Biochemist: The target is a YcfA family protein from Cyanophyceae: MGKLSKLVKYLLSRPPEARFEEISYVLEAFGYQETRVRGSHHAFENEQGEVIIIPKKGGKKVKRTYIEETIRLLDLENWQDEN

The starting nanobody, numbered sequentially along its chain, is: EVQLVESGGGVVQPGGSLRLSCAASGFTFSDYNMHWVRQAPGKGPEWVSSILVVGPFLLYADSVKGRFTISRDNSKNTLYLQMNSLRPEDTALYYCARTEPGIYINLYDHGQYDYSSQGTLVTVSS

In silico complex, binder last:
Amino acid sequence: MGKLSKLVKYLLSRPPEARFEEISYVLEAFGYQETRVRGSHHAFENEQGEVIIIPKKGGKKVKRTYIEETIRLLDLENWQDEN
Amino acid sequence: EVQLVESGGGVVQPGGSLRLSCAASGFTFSDYNMHWVRQAPGKGPEWVSSILVVGPFLLYADSVKGRFTISRDNSKNTLYLQMNSLRPEDTALYYCARTEPGIYINLYDHGQYDYSSQGTLVTVSS
Repeated sequence: MGKLSKLVKYLLSRPPEARFEEISYVLEAFGYQETRVRGSHHAFENEQGEVIIIPKKGGKKVKRTYIEETIRLLDLENWQDEN
Repeated sequence: EVQLVESGGGVVQPGGSLRLSCAASGFTFSDYNMHWVRQAPGKGPEWVSSILVVGPFLLYADSVKGRFTISRDNSKNTLYLQMNSLRPEDTALYYCARTEPGIYINLYDHGQYDYSSQGTLVTVSS
């Protein structure tokens, strides 16, 4: 199981928190790039003009609420492991 | 009944300033993401700026960044756009719009707004 598949599986368990780098990695694998930062808020944008804002807690973590939004927006429950 | 009513448009010279207001009623204003969109004569809609409930987080089109400032006053149910250093290419019908709460916006999808105002004309001309 590759790194992306492990991270997707981890996020699907809906932990109380995940590391910002874990969310960022998954978003980047789905075609998003971080384009703007304002305080603790990081904006990720894809080529279609879709923007997802990820608040970073304590400079390190992303709360469950935003993990759940990421699952929904990327449709991770229906994502297939291609490794 | 959801209503968005804007005001503050008019005619100004290049380099001038205007402040647009958008009065909201019929919904819990503080729960919604709010946006400014403009439509120049003969052109399609162009996203200008957004203020998201999360944060709040402020977004600006590259064409207005540094010149325009979006803000909101939840106690008055009012959205604002302060427009400074106006240029002739800023001439457009400006309207406000809302989207449901969340961390998501599509900058190029003007169908995402569930309610929009009628618009106020801003003309920048010498």

Structural biologist: Every structure and outcome here is a computed prediction, with no lab measurement behind it.

Biochemist: Round one is I103K. Binder I103 touches target I52, I53, Y66, E69 and L73, and its backbone hydrogen-bonds to that of I53. Is the swap bad news for predicted binding?

Structural biologist: Yes, very bad. No reliable pose emerges, probably because a charged lysine suits this largely hydrophobic patch poorly.

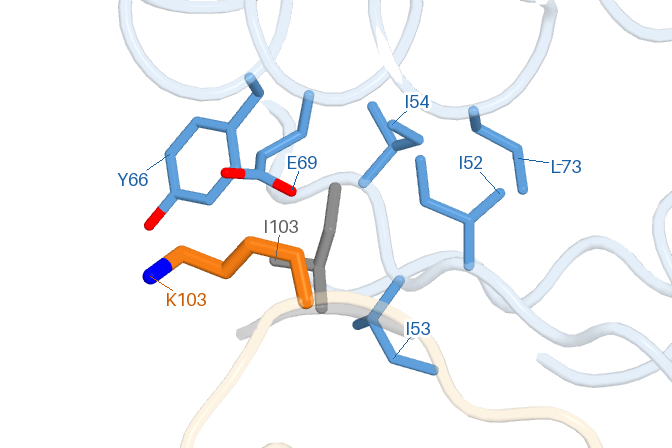
I103K near target I52, I53, Y66, E69 and L73, with the old side chain gray, the new one orange and target residues blue. These views use one predicted model apiece and draw its polar contacts as dashes; the text follows the consensus of the predictions, so the two can differ.

Biochemist: Round two pairs L59P with Y104Q. Binder L59 rests on target R36, while Y104 hydrogen-bonds to target E50 and touches L73. Is the prediction beneficial, detrimental or neutral?

Structural biologist: Detrimental, and the binder's placement becomes uncertain. Proline may distort the backbone and glutamine gives up an aromatic ring, but their effects can't be separated.

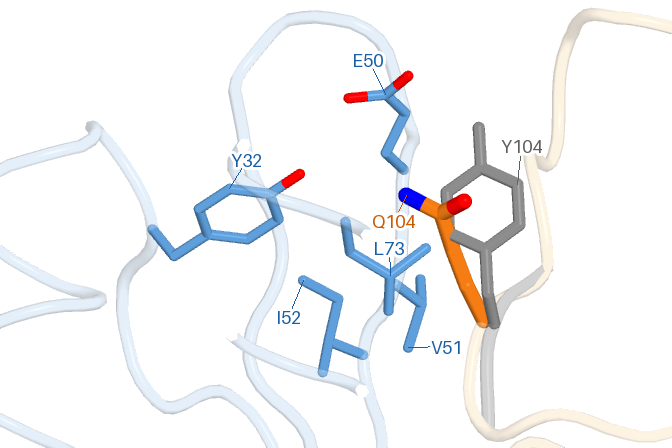
Y104Q beside target E50, I52 and L73.

Biochemist: L59K changes only that leucine against target R36. Is the predicted binder stronger or weaker than the reference, our best design so far?

Structural biologist: Far weaker, with no dependable pose. Lysine plausibly repels the positively charged arginine.

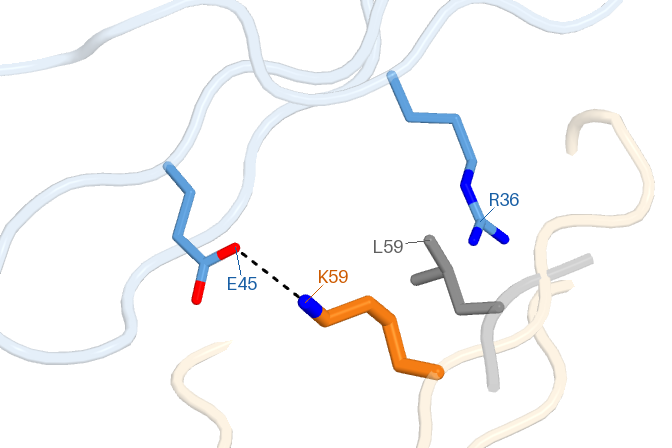
L59K with target R36 and E45.

Biochemist: Next, I103E alters the contact around target I53 and Y66, together with L107Y. Binder L107 touches target V51 and bonds to the G49 backbone. Bad news in the model?

Structural biologist: Yes, very. The complex has no trustworthy arrangement. Burying a carboxylate could be costly, as could fitting a bulky tyrosine, but neither swap is isolated.

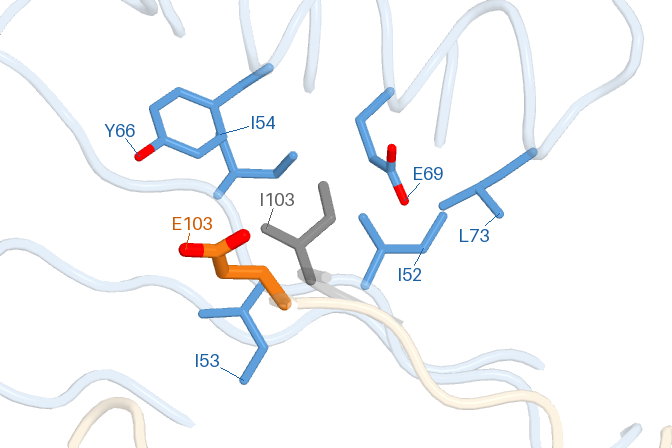
I103E among target I52, I53, Y66, E69 and L73.

Biochemist: How would you label the prediction for L107F alone, replacing the leucine on target V51?

Structural biologist: Strongly detrimental, again without a settled pose. An aromatic ring may be too bulky where the backbones meet.

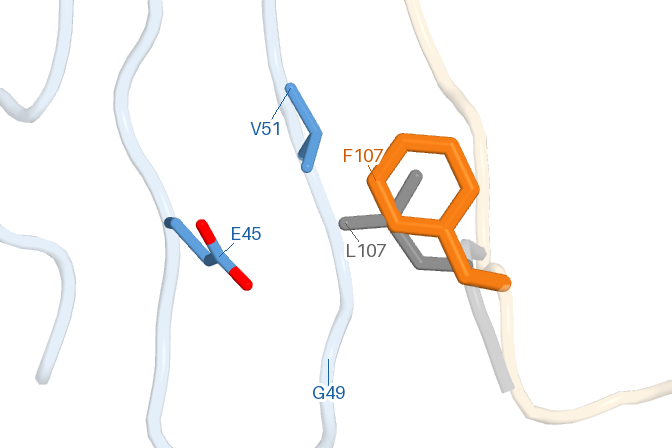
L107F near target E45, G49 and V51.

Biochemist: L59Y returns to the leucine on target R36. Is binding expected to be stronger or weaker?

Structural biologist: Stronger, and this becomes the reference. Tyrosine keeps target R36 and reaches E45 and V51. Binder F57 also gains target V37, and the binder's L58 backbone hydrogen-bonds to R36. The broader coverage probably helps.

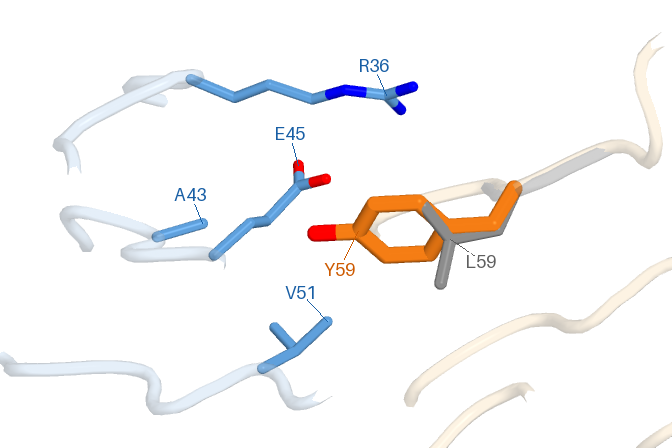
L59Y with target R36, E45 and V51, the old binder laid onto the new pose.

Biochemist: Round seven combines P56G and Y59L. Binder P56 makes a backbone hydrogen bond to target R38, and Y59 covers target R36, E45 and V51. Is the prediction bad news?

Structural biologist: No, good news, and both swaps carry forward. Binder G56 only grazes R38, whose hydrogen bond passes to the binder's G55 backbone. L59 touches just R36, binder L58 loses its bond, and binder V54 leaves target H41. This design differs from the start only by P56G, so glycine explains the gain over the start, perhaps by letting the loop bend more freely.

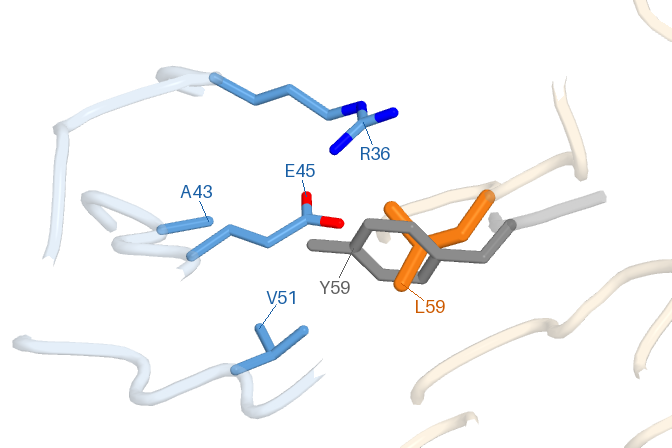
Y59L against target R36, E45 and V51.

Biochemist: G56R replaces that glycine at the edge of target R38. Beneficial, detrimental or neutral, as modelled?

Structural biologist: Severely detrimental, leaving no credible pose. Repulsion between the arginines, or simple crowding, could be responsible.

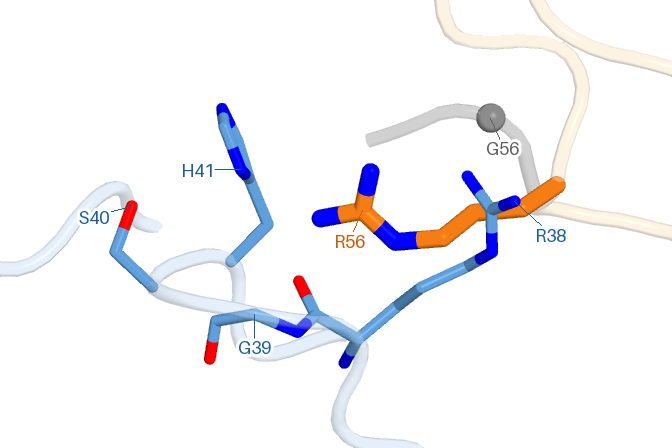
G56R near target R38, S40 and H41, the variant laid onto the earlier design's pose.

Biochemist: Y108T removes a binder ring lying on target Q48 and G49. Stronger or weaker predicted binding?

Structural biologist: Neither, so the reference stays. Threonine hydrogen-bonds to the Q48 backbone, and binder L52 gains target I53. These contacts may offset the lost ring.

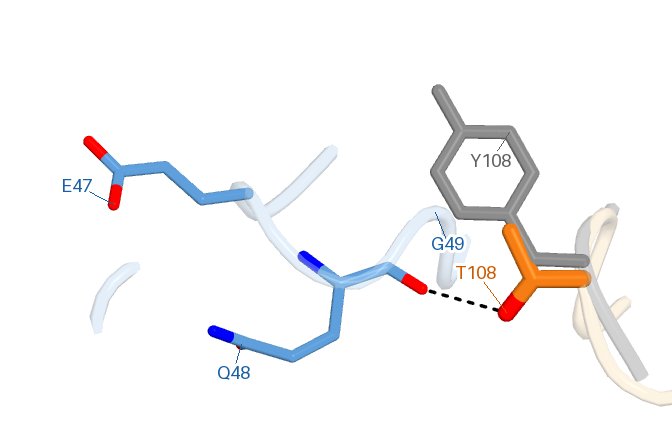
Y108T beside target E47, Q48 and G49.

Biochemist: Now I103L with L107I. In this reference, binder I103 touches target I53, Y66 and E69, and L107 touches target V51. Does the model bring bad news?

Structural biologist: Yes, a large drop. The backbone hydrogen bonds survive, but L103 loses E69, and I107 rests on target G49 instead of V51. Side-chain branching seems to matter, though either swap could be responsible.

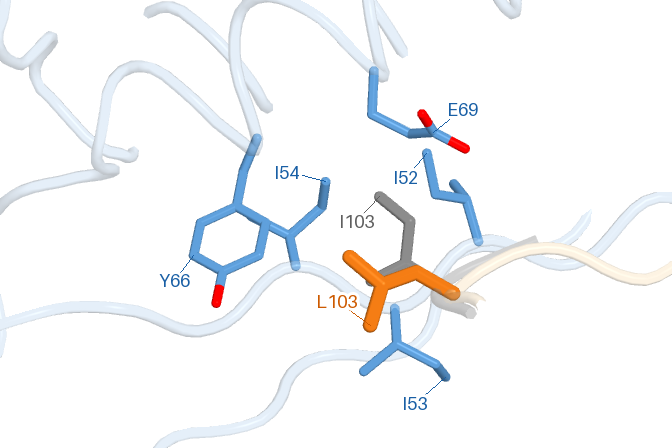
I103L among target I53, Y66 and E69.

Biochemist: N106I changes a binder asparagine that leans on target E50. Which label fits the prediction?

Structural biologist: Strongly detrimental. Isoleucine still touches E50, but neighbouring binder I105 loses its packing against target V51. The loop may shift, although the contacts hardly explain so large an effect.

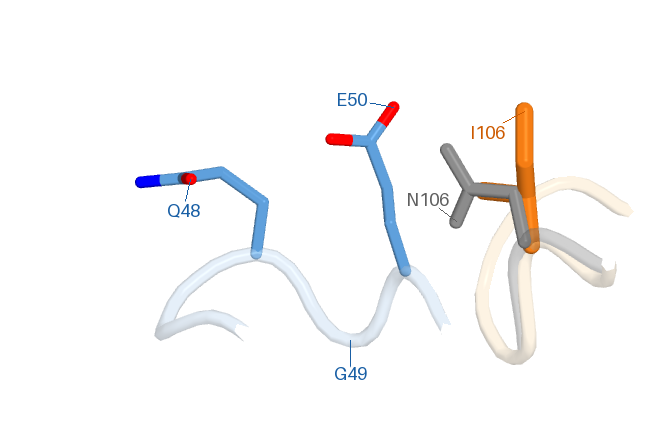
N106I with target Q48, G49 and E50.

Biochemist: Y104R replaces the tyrosine that bonds to target E50 and touches L73. A stronger or weaker binder in the model?

Structural biologist: A weaker one. Arginine keeps L73, reaches target I52 and forms a salt bridge with E69, while binder I103 gains I52. However, it abandons E50 and approaches the target's positive R72, which may outweigh those gains.

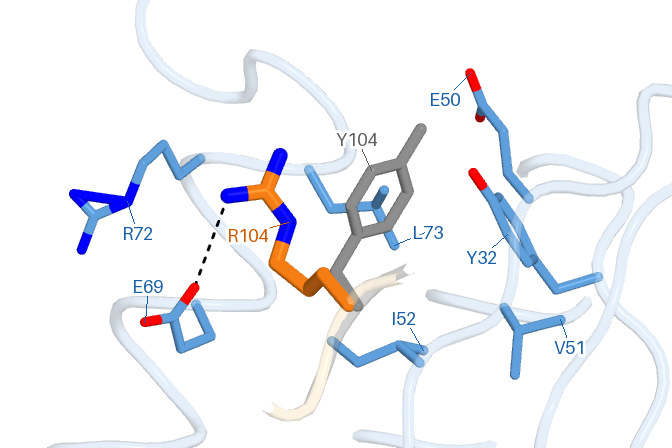
Y104R amid target E50, I52, E69, R72 and L73.

Biochemist: G56D puts an acid where glycine skims target R38. Is that bad news for computed binding?

Structural biologist: No, neither good nor bad, so glycine stays. Aspartate settles against R38. Its tolerance, unlike arginine's, suggests that charge matters here.

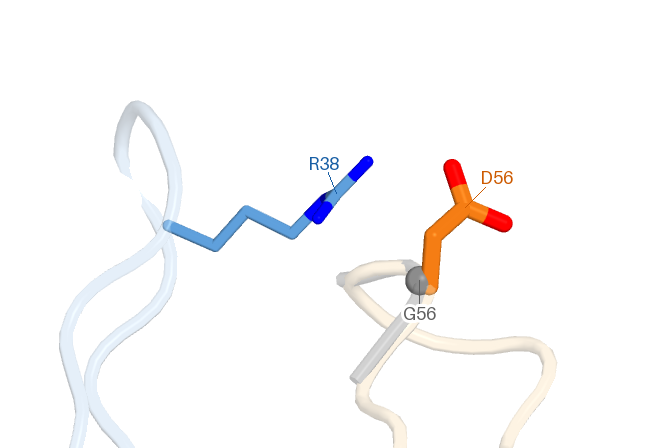
G56D next to target R38.

Biochemist: Y108S takes away the ring on target Q48 and G49. Is the predicted effect beneficial, detrimental or neutral?

Structural biologist: Neutral, and tyrosine stays. Like threonine, serine hydrogen-bonds to the Q48 backbone, so a small hydroxyl side chain apparently suffices.

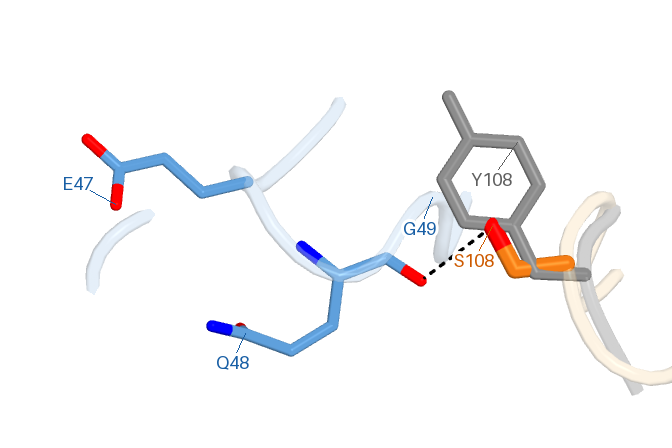
Y108S alongside target E47, Q48 and G49.

Biochemist: P101S changes a binder proline with no consistent target contact. Stronger or weaker, by prediction?

Structural biologist: Stronger, making this the reference. Serine has no lasting contact either, so the interface offers no explanation. Removing proline might help the long binding loop adopt its bound shape.

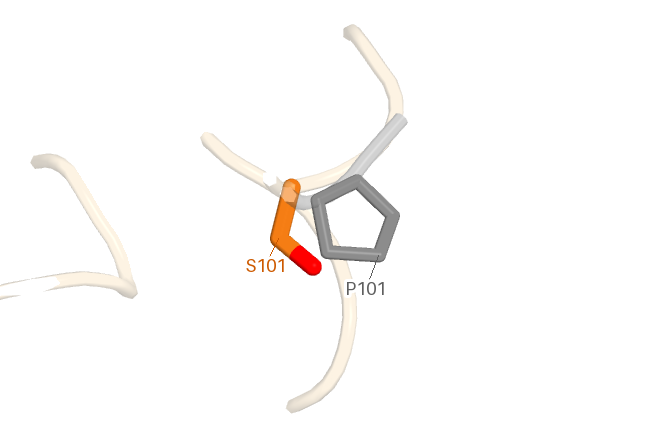
P101S, with no target residue close enough to draw.

Biochemist: L59M revisits the leucine on target R36. Should we expect bad news?

Structural biologist: No, predicted binding is about the same, and leucine remains. Methionine adds target E45 and V51, so extra contact alone seems insufficient.

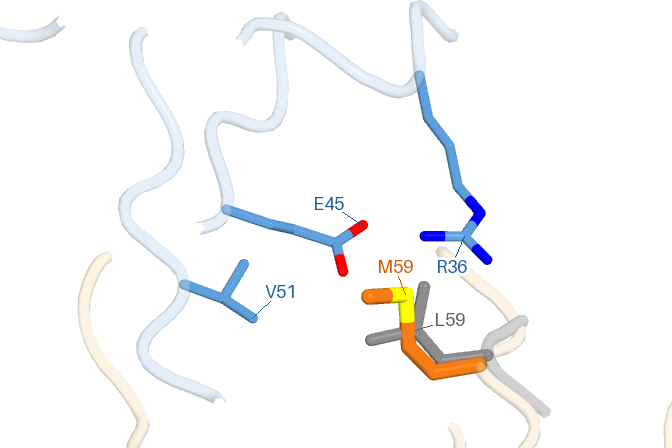
L59M near target R36, E45 and V51.

Biochemist: And which label does the model give L59I, at that same contact with target R36?

Structural biologist: Neutral, leaving the reference unchanged. Isoleucine also rests on R36, suggesting this site accepts several hydrophobic shapes.

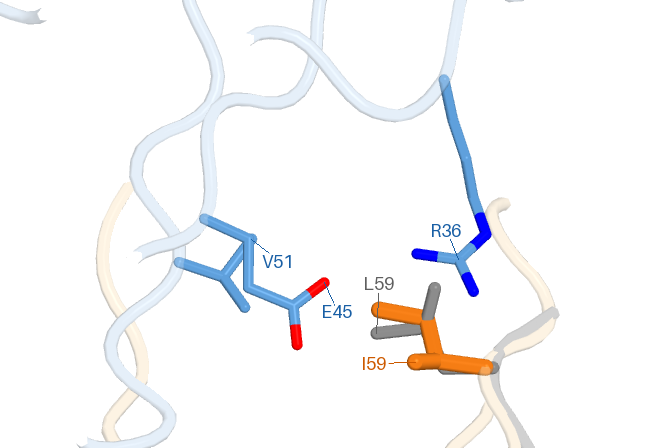
L59I beside target R36, E45 and V51.

Biochemist: F57V replaces a binder ring spanning target R36, V37, R38, H41, A43 and I53. Is modelled binding stronger or weaker?

Structural biologist: Much weaker. Valine reaches only I53, and binder G55 loses its bond to R38. Binder L52 and L59 gain target I53 and V51 respectively, but apparently cannot replace the ring's broad surface.

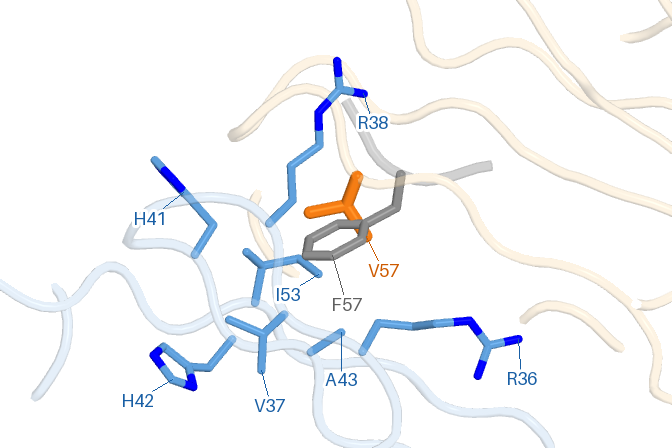
F57V against target R36, V37, R38, H41, A43 and I53.

Biochemist: G55E changes the glycine whose backbone bonds to target R38. Bad news for predicted binding?

Structural biologist: Yes, very bad. Glutamate touches target H41, and the R38 bond disappears. Binder V54 loses target I53 and F57 loses target V37, while binder L52, L58 and I103 gain target I53, R38 and I52 respectively. The added side chain probably forces the loop to rearrange.

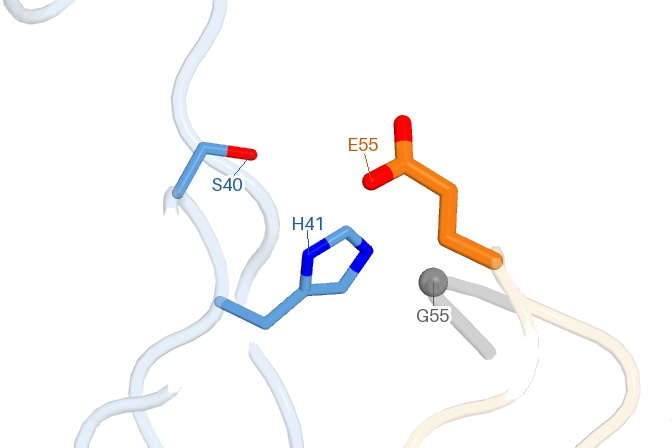
G55E near target S40 and H41, the old binder laid onto the new pose.

Biochemist: Which design ranks best overall?

Structural biologist: The one carrying P56G and P101S, with a confidently modelled interface and far better predicted binding than the start: EVQLVESGGGVVQPGGSLRLSCAASGFTFSDYNMHWVRQAPGKGPEWVSSILVVGGFLLYADSVKGRFTISRDNSKNTLYLQMNSLRPEDTALYYCARTESGIYINLYDHGQYDYSSQGTLVTVSS

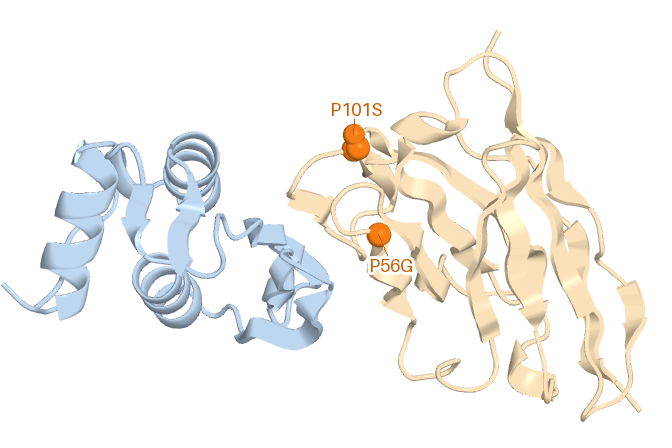
The final complex, target pale blue and binder pale orange, with the changes P56G and P101S as orange spheres.

Biochemist: So what does this target want from a binder?

Structural biologist: The predictions favor a loop that pairs with the target's backbone, binder I103, I105 and L107 bonding to target I53, V51 and G49. They favor keeping hydrophobic isoleucine at 103 and leucine at 107, with Y104 and N106 against target E50. The binder's other anchor is aromatic F57, spread over the surface around target R36 and H41, with glycine at 55 bonding to target R38.

Elsewhere in the binder, they prefer glycine or aspartate at 56 and serine at 101 over proline. Position 59 accepts tyrosine or several aliphatic side chains, and 108 tolerates small hydroxyl residues. They disfavor positive charge at 56, 59, 103 and 104, glutamate at 55, valine at 57, isoleucine at 106 and an aromatic ring at 107.